Target, a carboxypeptidase regulatory-like domain-containing protein from Planctomycetota: MNHNRPVLNNLPYSAATFCLTMVALAVGCTPPSQPSVTATGTVHVGGEPLSGAVVTLEPMRQTTGPNASAPVFDGKFQVPAAAGLHGGTYRVRVAMIPAELLGGLPAQQAASLPPADAVIDPAFDAESQLTCELKPGQPNVLAFAVEFLK

Starting design, a 78-residue minibinder: MTRIYLTDAKGDRKLVAEISDDETEIDNLKLEDLDLRFGAWRDKDGNVFPFLVPDSDASTDAYLSPDYALTAEPVPDN

Modelled complex:
């Protein structure tokens, strides 16, 4: 008679959790060594770090996959693997987040915002000729210099 | 119509908002179970730009973290 078998006390959760735990561990603790596309970068406007903007990466030519948008604060942005980008060539746009959408920021970030009427010159937004190439499985470090519309 | 998805590092996607062609902004939408909120706007050319921000005094690392991304996917309304 096996009345004293040690059981994992969370077996009802553990059967589903064991299957989900392998997936969760892959997300949290043991990420797969798959080729992914990530990027980090900087954006300066007139030599100063830009805050309160979005960088958008749009696939060009034969590049497939989604657009990605990343917020820019203190001149920095990150494009995570979660964005699902593929390797290839991207068009780059920079646009200010409308000031009415920036409520509730931590004070340090709110203090770094440009004037509420600041607009990125269309040459770096709708008419952008900025490009980058993103390679899977390696660092992609980007740097952009843009201007406000005068 | 454009659909806005939150995607995690596993590639699991969750629809978090829709912005119709006649809407120009979405703001102050909280992401439950996360210390984040998000917004989006549509520019004059119809492009949709989603963005993440901290919900208040949350760690600044939360929205710079590589754990999540917002994506926008246009779909026909009709």
């Amino acid at each position: 008679m096996n009345h004293n078998r040690p059981v994992l006390n969370n077996l009802p959760y553990s059967a589903a959790t064991f299957c989900l735990t392998m997936v969760a561990l892959a997300v949290g603790c043991t990420p797969p060594s798959q080729p992914s596309v990530t990027a980090t970068g900087t954006v300066h406007v007139g030599g100063e770090p830009l805050s309160g903007a979005v960088v958008t990466l749009e696939p060009m030519r034969q590049t497939t996959g989604p657009n990605a948008s990343a917020p820019v604060f203190d001149g920095k942005f990150q494009v995570p693997a979660a964005a699902g980008l593929h390797g290839g060539t991207y068009r780059v746009r920079v646009a200010m987040i409308p000031a009415e959408l920036l409520g509730g920021l931590p004070a340090q970030q709110a203090a770094s915002l440009p004037p509420a009427d600041a607009v990125i010159d269309p040459a770096f937004d709708a008419e952008s000729q900025l490009t980058c190439e993103l390679k899977p499985g390696q660092p992609n470090v980007l740097a952009f210099a843009v201007e406000f519309l005068k | 119509m454009t659909r806005i998805y939150l995607t995690d590092a596993k590639g699991d996607r969750k629809l978090v908002a829709e912005i119709s062609d006649d809407e120009t902004e979405i703001d102050n939408l909280k992401l439950e179970d996360l210390d984040l909120r998000f917004g989006a706007w549509r520019d004059k050319d119809g492009n949709v730009f989603p963005f993440l921000v901290p919900d208040s005094d949350a760690s600044t690392d939360a929205y710079l973290s590589p754990d999540y991304a917002l994506t926008a996917e246009p779909v026909p309304d009709n």

The site combined a stretch of target strands with an adjoining, largely hydrophobic segment. Binder Trp41 lay against target Val54, Met96, Ile97 and Pro98, and binder Phe51 against target Ile97 and Leu101. Tyr63, on the binder's helix, covered target Pro71 and Phe73, while binder Asp43 formed a salt bridge with target Arg93. All structures and outcomes here were computed, and none was tested experimentally.

## Variant 1: position 71

The change p.Thr71Ser was predicted to benefit binding relative to the starting design. In the binder's sixth strand, threonine had grazed target Asn67 and Ala83, whereas serine kept no stable contact. The contacts did not explain the gain, but this became the current lead.

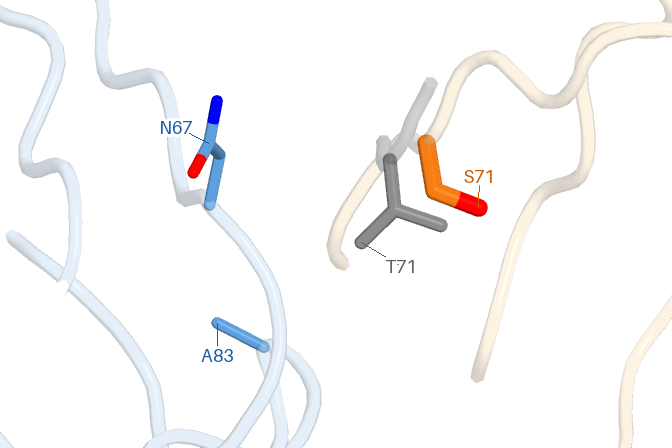
The p.Thr71Ser change, with the old side chain gray, the new one orange, and target Asn67 and Ala83 blue. Only one of the repeated predictions is pictured each time, with dashes for its possible hydrogen bonds; the text goes by what most predictions agree on, which may be fewer bonds.

## Variant 2: position 40

With p.Ala40Ser, the design underperformed the current lead in the predictions. Both side chains at this fourth-strand position only brushed target Leu101. A hydroxyl may have been unwelcome in nonpolar surroundings, and alanine stayed.

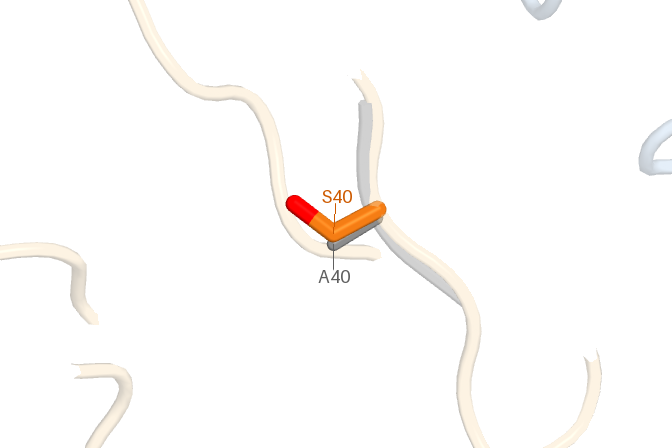
The p.Ala40Ser change, with no target residue near enough to draw.

## Variant 3: position 50

Carrying p.Pro50Leu, the binder was impaired in predicted binding relative to the current lead. The fifth-strand proline had skimmed target Ser69, and leucine added only a glancing approach to target Val54. Binder Trp41 gained target Leu101, but binder Pro54 and Pro66 left target Pro106 and Pro80, suggesting a shifted fit.

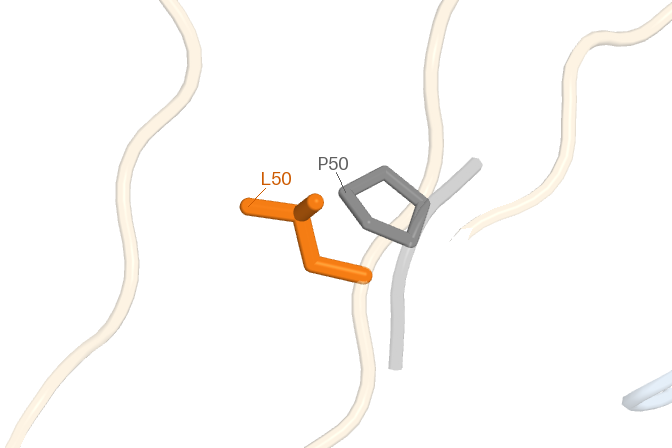
The p.Pro50Leu change, with no target residue within drawing range.

## Variant 4: positions 53 and 54

Applied to the current lead, p.Val53Ile/p.Pro54Glu yielded a far looser predicted binder. Binder Val53 had rested on target Phe73 and Leu105, and binder Pro54 on target Pro106. The variant could not be placed reliably on the target. Extra bulk or charge may have spoiled this hydrophobic patch, but neither change was isolated.

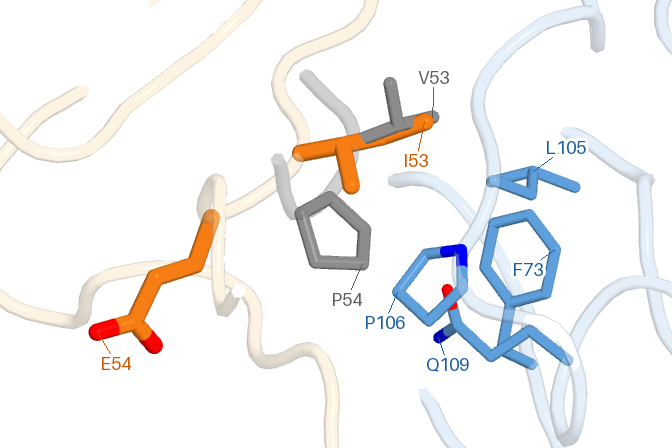
The p.Val53Ile/p.Pro54Glu changes with target Phe73, Leu105, Pro106 and Gln109.

## Variant 5: positions 52 and 60

The pair p.Leu52Val/p.Thr60Val was expected to help binding relative to the current lead, and was carried forward. In the fifth strand, valine settled against target Pro71, which leucine had scarcely reached. In the helix, Val60 kept threonine's contact with target Gln109. Binder Arg37 also gained a hydrogen bond to the target Leu101 backbone, and binder Pro54 met target Leu105. Valine's preference for strands may have helped at 52, though the credit could not be divided.

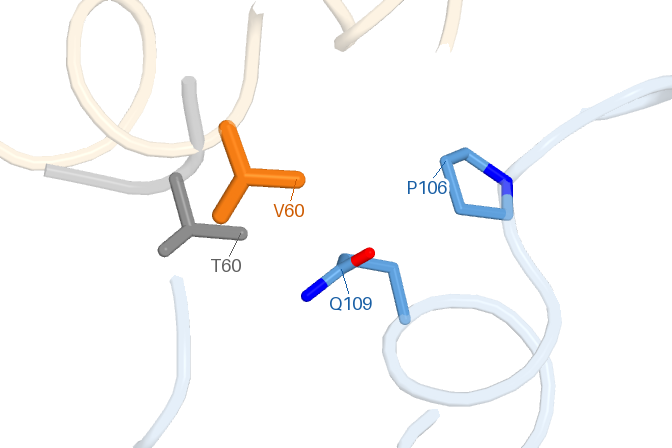
The p.Thr60Val change with target Pro106 and Gln109.

## Variant 6: position 72

The p.Ala72Thr variant outperformed the current lead in modelled binding and replaced it. Alanine had made no lasting contact, whereas threonine hydrogen-bonded to target Asn67 through both backbone and side chain. Nearby, binder Leu70 gained a backbone-to-backbone hydrogen bond with target Ser69. Threonine probably helped the sixth strand pair with the target's strand, outweighing the loss of binder Ala69's contact with target Ala82.

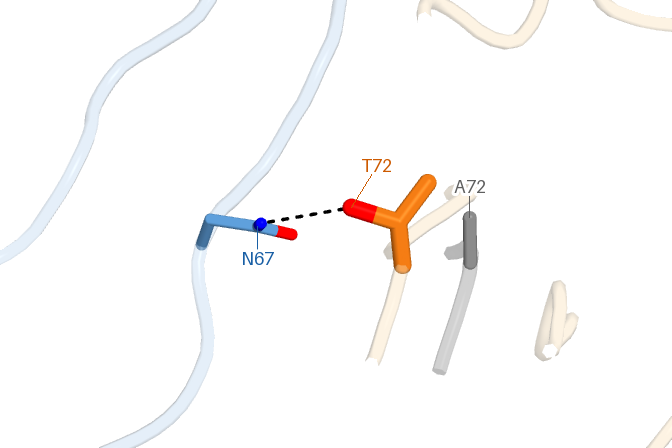
The p.Ala72Thr change with target Asn67.

## Variant 7: positions 25, 37 and 63

Carrying p.Glu25Lys/p.Arg37Ile/p.Tyr63Phe, the binder was predicted to bind less well than the current lead. Lys25 removed a like-charge approach to target Glu100 and leaned on target Leu101, while Phe63 preserved the ring's contacts with target Pro71 and Phe73. Ile37, however, gave up arginine's hydrogen bonds to the backbone of target Leu101 and Gly103. That was a plausible cause, although it was not tested alone.

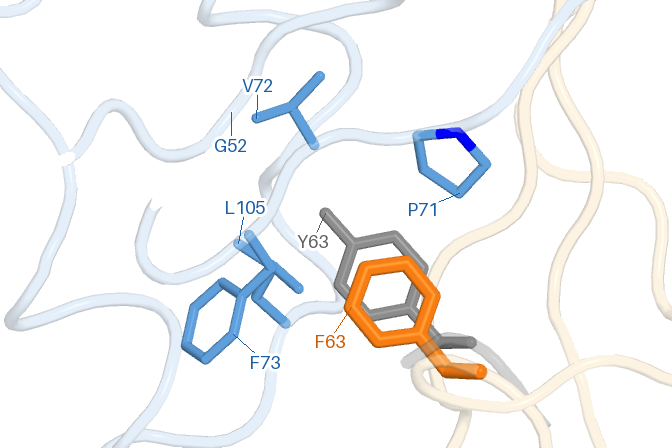
The p.Tyr63Phe change with target Gly52, Pro71, Val72, Phe73 and Leu105.

## Variant 8: position 39

Introducing p.Gly39Lys gave a much looser computed binder than the current lead. The fourth-strand glycine had no regular partner, whereas lysine lay along target Leu101 and hydrogen-bonded to the backbone there and at target Gly103. Binder Arg37 lost its own bond to Leu101, and binder Phe49 and Pro54 came off target Arg93 and Leu105. Lysine seemed to compete for a site arginine already served.

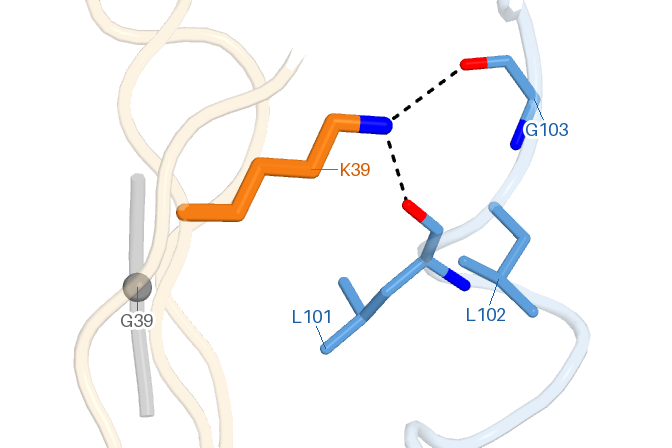
The p.Gly39Lys change with target Leu101, Leu102 and Gly103.

## Variant 9: position 68

Relative to the current lead, p.Tyr68Ser was predicted to be detrimental. Either loop residue only grazed target Pro80 and Ala82. Amid other shifts, binder Trp41 lost target Leu101 and binder Val60 lost target Gln109, so the ring may have supported the binder's own shape.

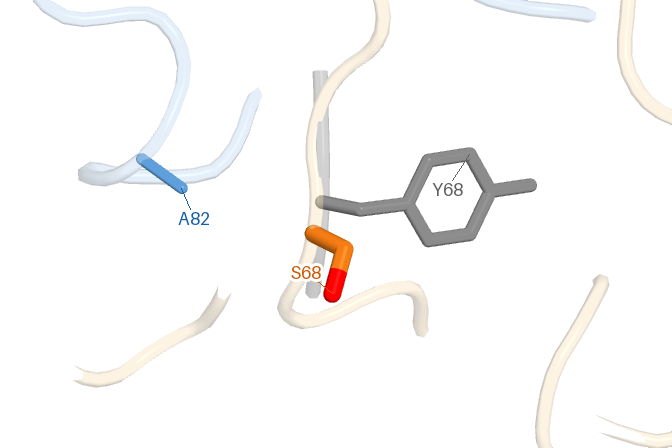
The p.Tyr68Ser change with target Ala82.

## Variant 10: position 51

The p.Phe51Val variant fell far below the current lead in predicted binding. Phenylalanine had spanned target Ile97 and Leu101 from the fifth strand, but valine reached only Ile97. Hydrogen bonds from binder Arg37 to target Gly103 and from binder Leu70 to target Ser69 also disappeared. The large ring apparently helped seat the wider interface.

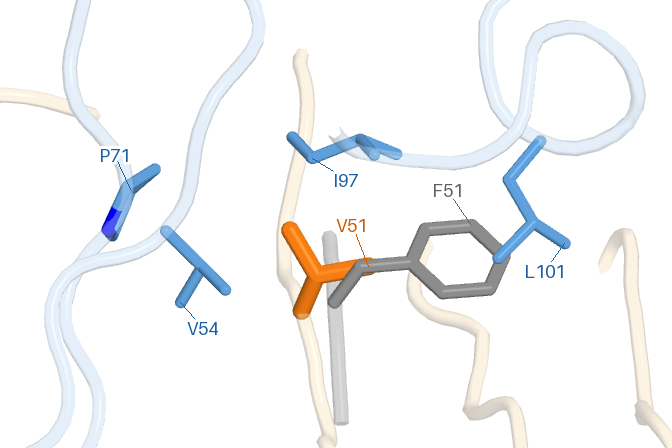
The p.Phe51Val change with target Val54, Pro71, Ile97 and Leu101.

## Variant 11: positions 20, 47 and 65

Carrying p.Ser20Arg/p.Asn47Glu/p.Ser65Phe, the binder improved in predicted binding and became the current lead. In the fifth strand, Glu47 replaced asparagine's hydrogen bond to target Arg93 with a salt bridge, despite lying near target Glu58. Loop position 20 still had no steady partner. Phe65, also in a loop, gave up serine's hydrogen bond to target Gln78, which binder Pro66 now contacted. The salt bridge was the most obvious explanation, but no change was isolated.

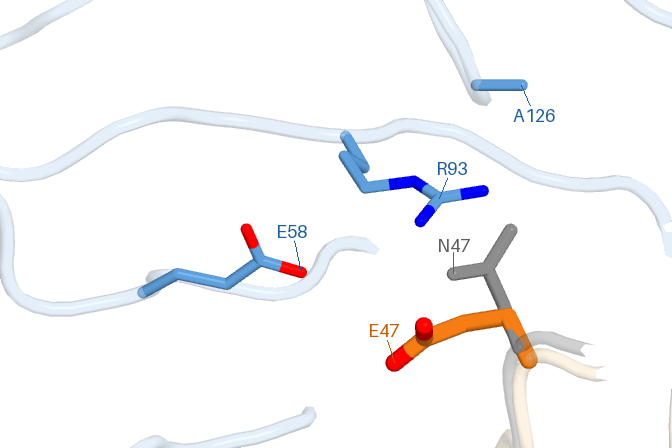
The p.Asn47Glu change with target Glu58, Arg93 and Ala126.

## Variant 12: positions 12 and 67

Applied to the current lead, p.Asp12Glu/p.Asp67Ser yielded a looser modelled binder. Position 12, in the second strand, engaged the target in neither form, and loop position 67 still just brushed target Pro80 and Ala82. The only clue was that binder Pro66 slipped off target Gln78.

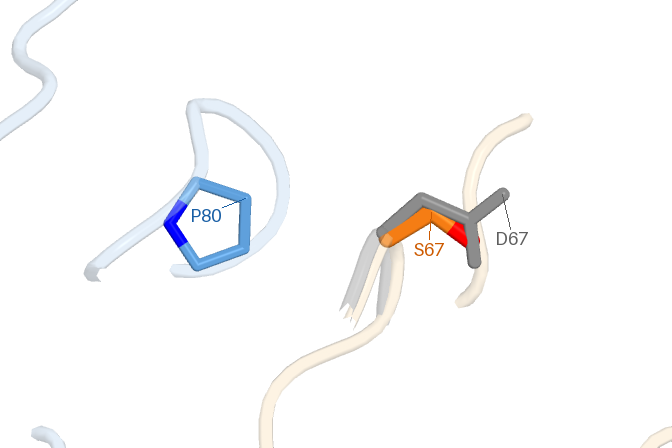
The p.Asp67Ser change with target Pro80, the old binder overlaid on the new pose.

## Variant 13: positions 33 and 64

The pair p.Asp33Ala/p.Leu64Tyr was expected to harm binding relative to the current lead. Loop position 33 had no stable target contact either way. In the helix, Tyr64 kept leucine's contact with target Phe73 and hydrogen-bonded to target Gln109 and, through its backbone, Gln78. Yet binder Glu47 lost its salt bridge to target Arg93, and binder Trp41 lost target Leu101, which may have cost more.

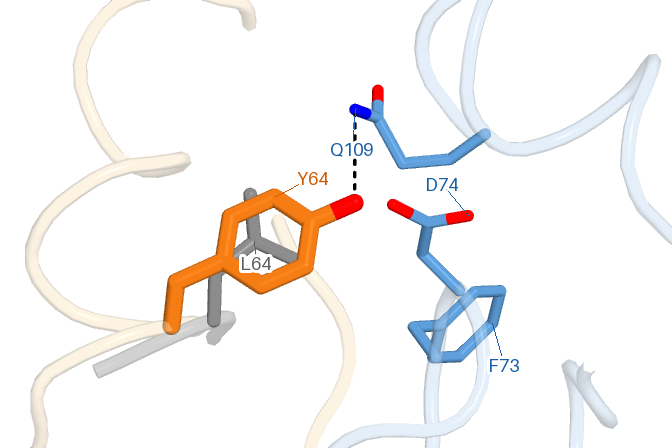
The p.Leu64Tyr change with target Phe73, Asp74 and Gln109.

## Variant 14: positions 55 and 67

The combination p.Asp55Ala/p.Asp67Ser trailed the current lead in computed binding. Neither residue at loop position 55 held the target, and Ser67, like aspartate, skimmed target Pro80 and Ala82. Binder Pro66 again left target Gln78, casting suspicion on the change shared with variant 12.

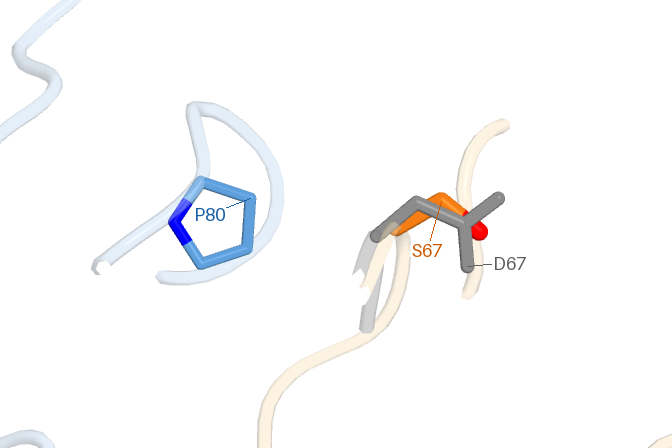
The p.Asp67Ser change with target Pro80.

## Variant 15: positions 64 and 67

With p.Leu64Tyr/p.Asp67Ser, predicted binding was greatly impaired relative to the current lead. Tyr64 stayed on target Phe73 and added hydrogen bonds to target Asp74, Gln78 and Gln109, while Ser67 grazed only target Ala82. Once more, binder Glu47 parted from target Arg93 and binder Trp41 from target Leu101.

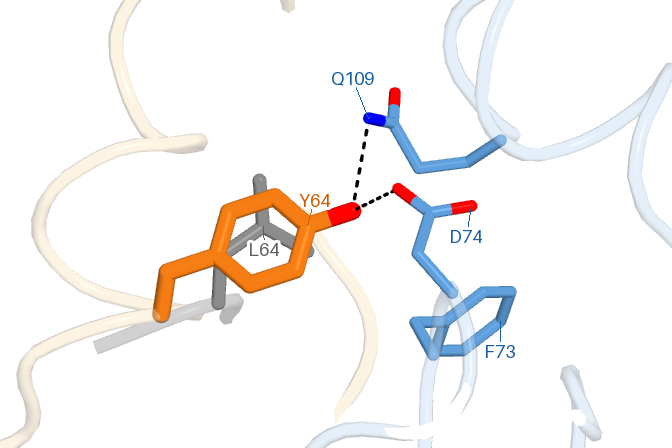
The p.Leu64Tyr change beside target Phe73, Asp74 and Gln109.

## Variant 16: positions 18, 64 and 67

Introducing p.Glu18Val/p.Leu64Tyr/p.Asp67Ser produced a far weaker predicted binder than the current lead. Position 18, in the second strand, had no steady partner before or after, and position 67 remained marginal. Tyr64 hydrogen-bonded to target Asp74 and Gln78, but binder Trp41, Glu47 and Val60 lost their packing against target Leu101, Arg93 and Gln109, respectively.

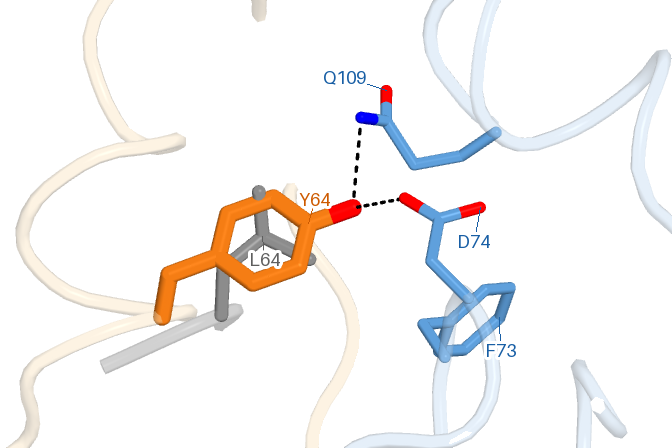
The p.Leu64Tyr change near target Phe73, Asp74 and Gln109.

## Variant 17: position 67

Alone, p.Asp67Ser was predicted to weaken binding relative to the current lead. Its faint contacts with target Pro80 and Ala82 were unchanged, but binder Pro66 lost target Gln78. This change could therefore account for variants 12 and 14, perhaps because aspartate helped shape the loop.

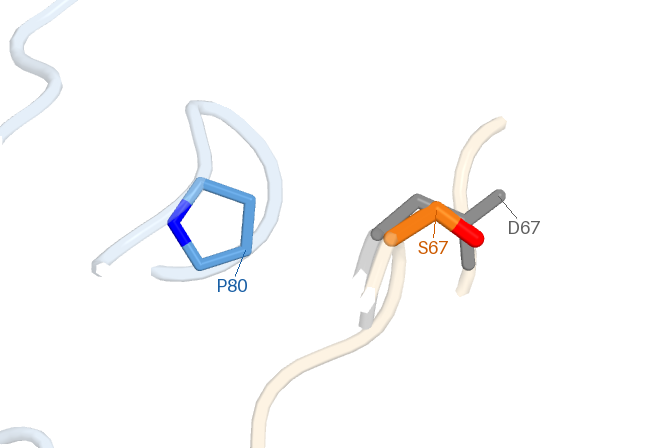
The p.Asp67Ser change beside target Pro80.

## Variant 18: position 64

By itself, p.Leu64Tyr underperformed the current lead in modelled binding. Tyrosine kept target Phe73 and hydrogen-bonded to target Asp74, Gln78 and Gln109, while binder Glu47 lost target Arg93 and binder Trp41 lost target Leu101. The larger ring may have tilted the binder away from those partners. Since the changes at 64 and 67 each hurt alone, their costs probably accumulated in variants 15 and 16.

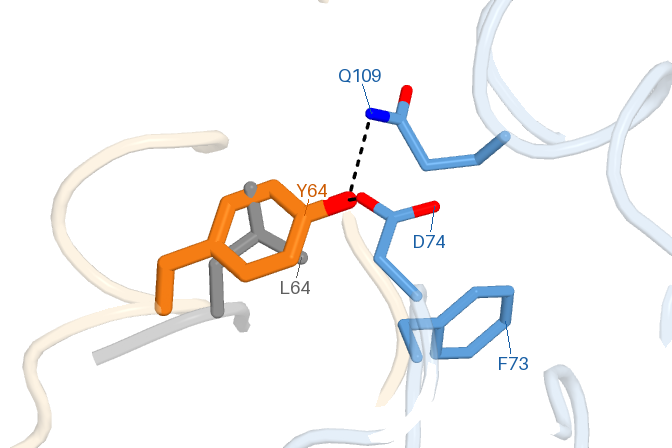
The p.Leu64Tyr change alongside target Phe73, Asp74 and Gln109.

## The final design

The best design was variant 11, predicted to bind far better than the start. It carried p.Ser20Arg/p.Asn47Glu/p.Leu52Val/p.Thr60Val/p.Ser65Phe/p.Thr71Ser/p.Ala72Thr.

Final sequence: MTRIYLTDAKGDRKLVAEIRDDETEIDNLKLEDLDLRFGAWRDKDGEVFPFVVPDSDASVDAYLFPDYALSTEPVPDN

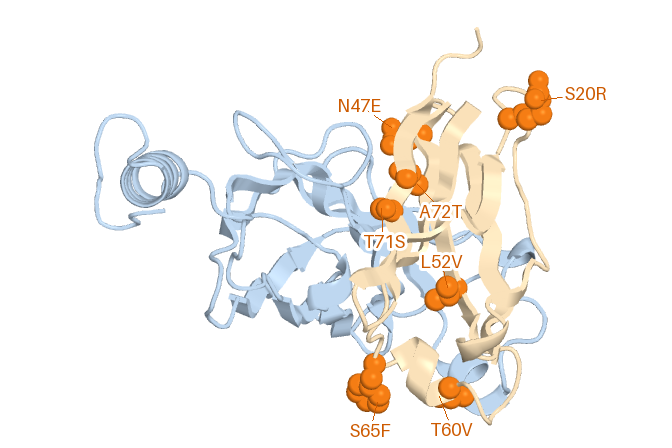
The final complex, with the target pale blue, the binder pale orange and side chains that differ from the start as orange spheres.

## What the target wanted

The predictions favored a hydrophobic center, with binder Trp41 and a large ring at 51 against target Ile97 and Leu101. Beside it, binder Val53 and Pro54 covered target Leu105 and Pro106, and binder Tyr63 and Leu64 covered target Phe73.

Around that center, the favored design used binder Arg37 to bond to the target backbone, acidic side chains at 43 and 47 to meet target Arg93, and binder Thr72 to engage target Asn67. Of the retained changes, only Ser71 and Thr72 were shown to improve the prediction individually.

The predictions argued against shrinking binder Phe51, against serine at 40, 67 or 68, and against leucine at 50. They also disfavored lysine at 39 and tyrosine at 64, where new hydrogen bonds came with the loss of established contacts elsewhere.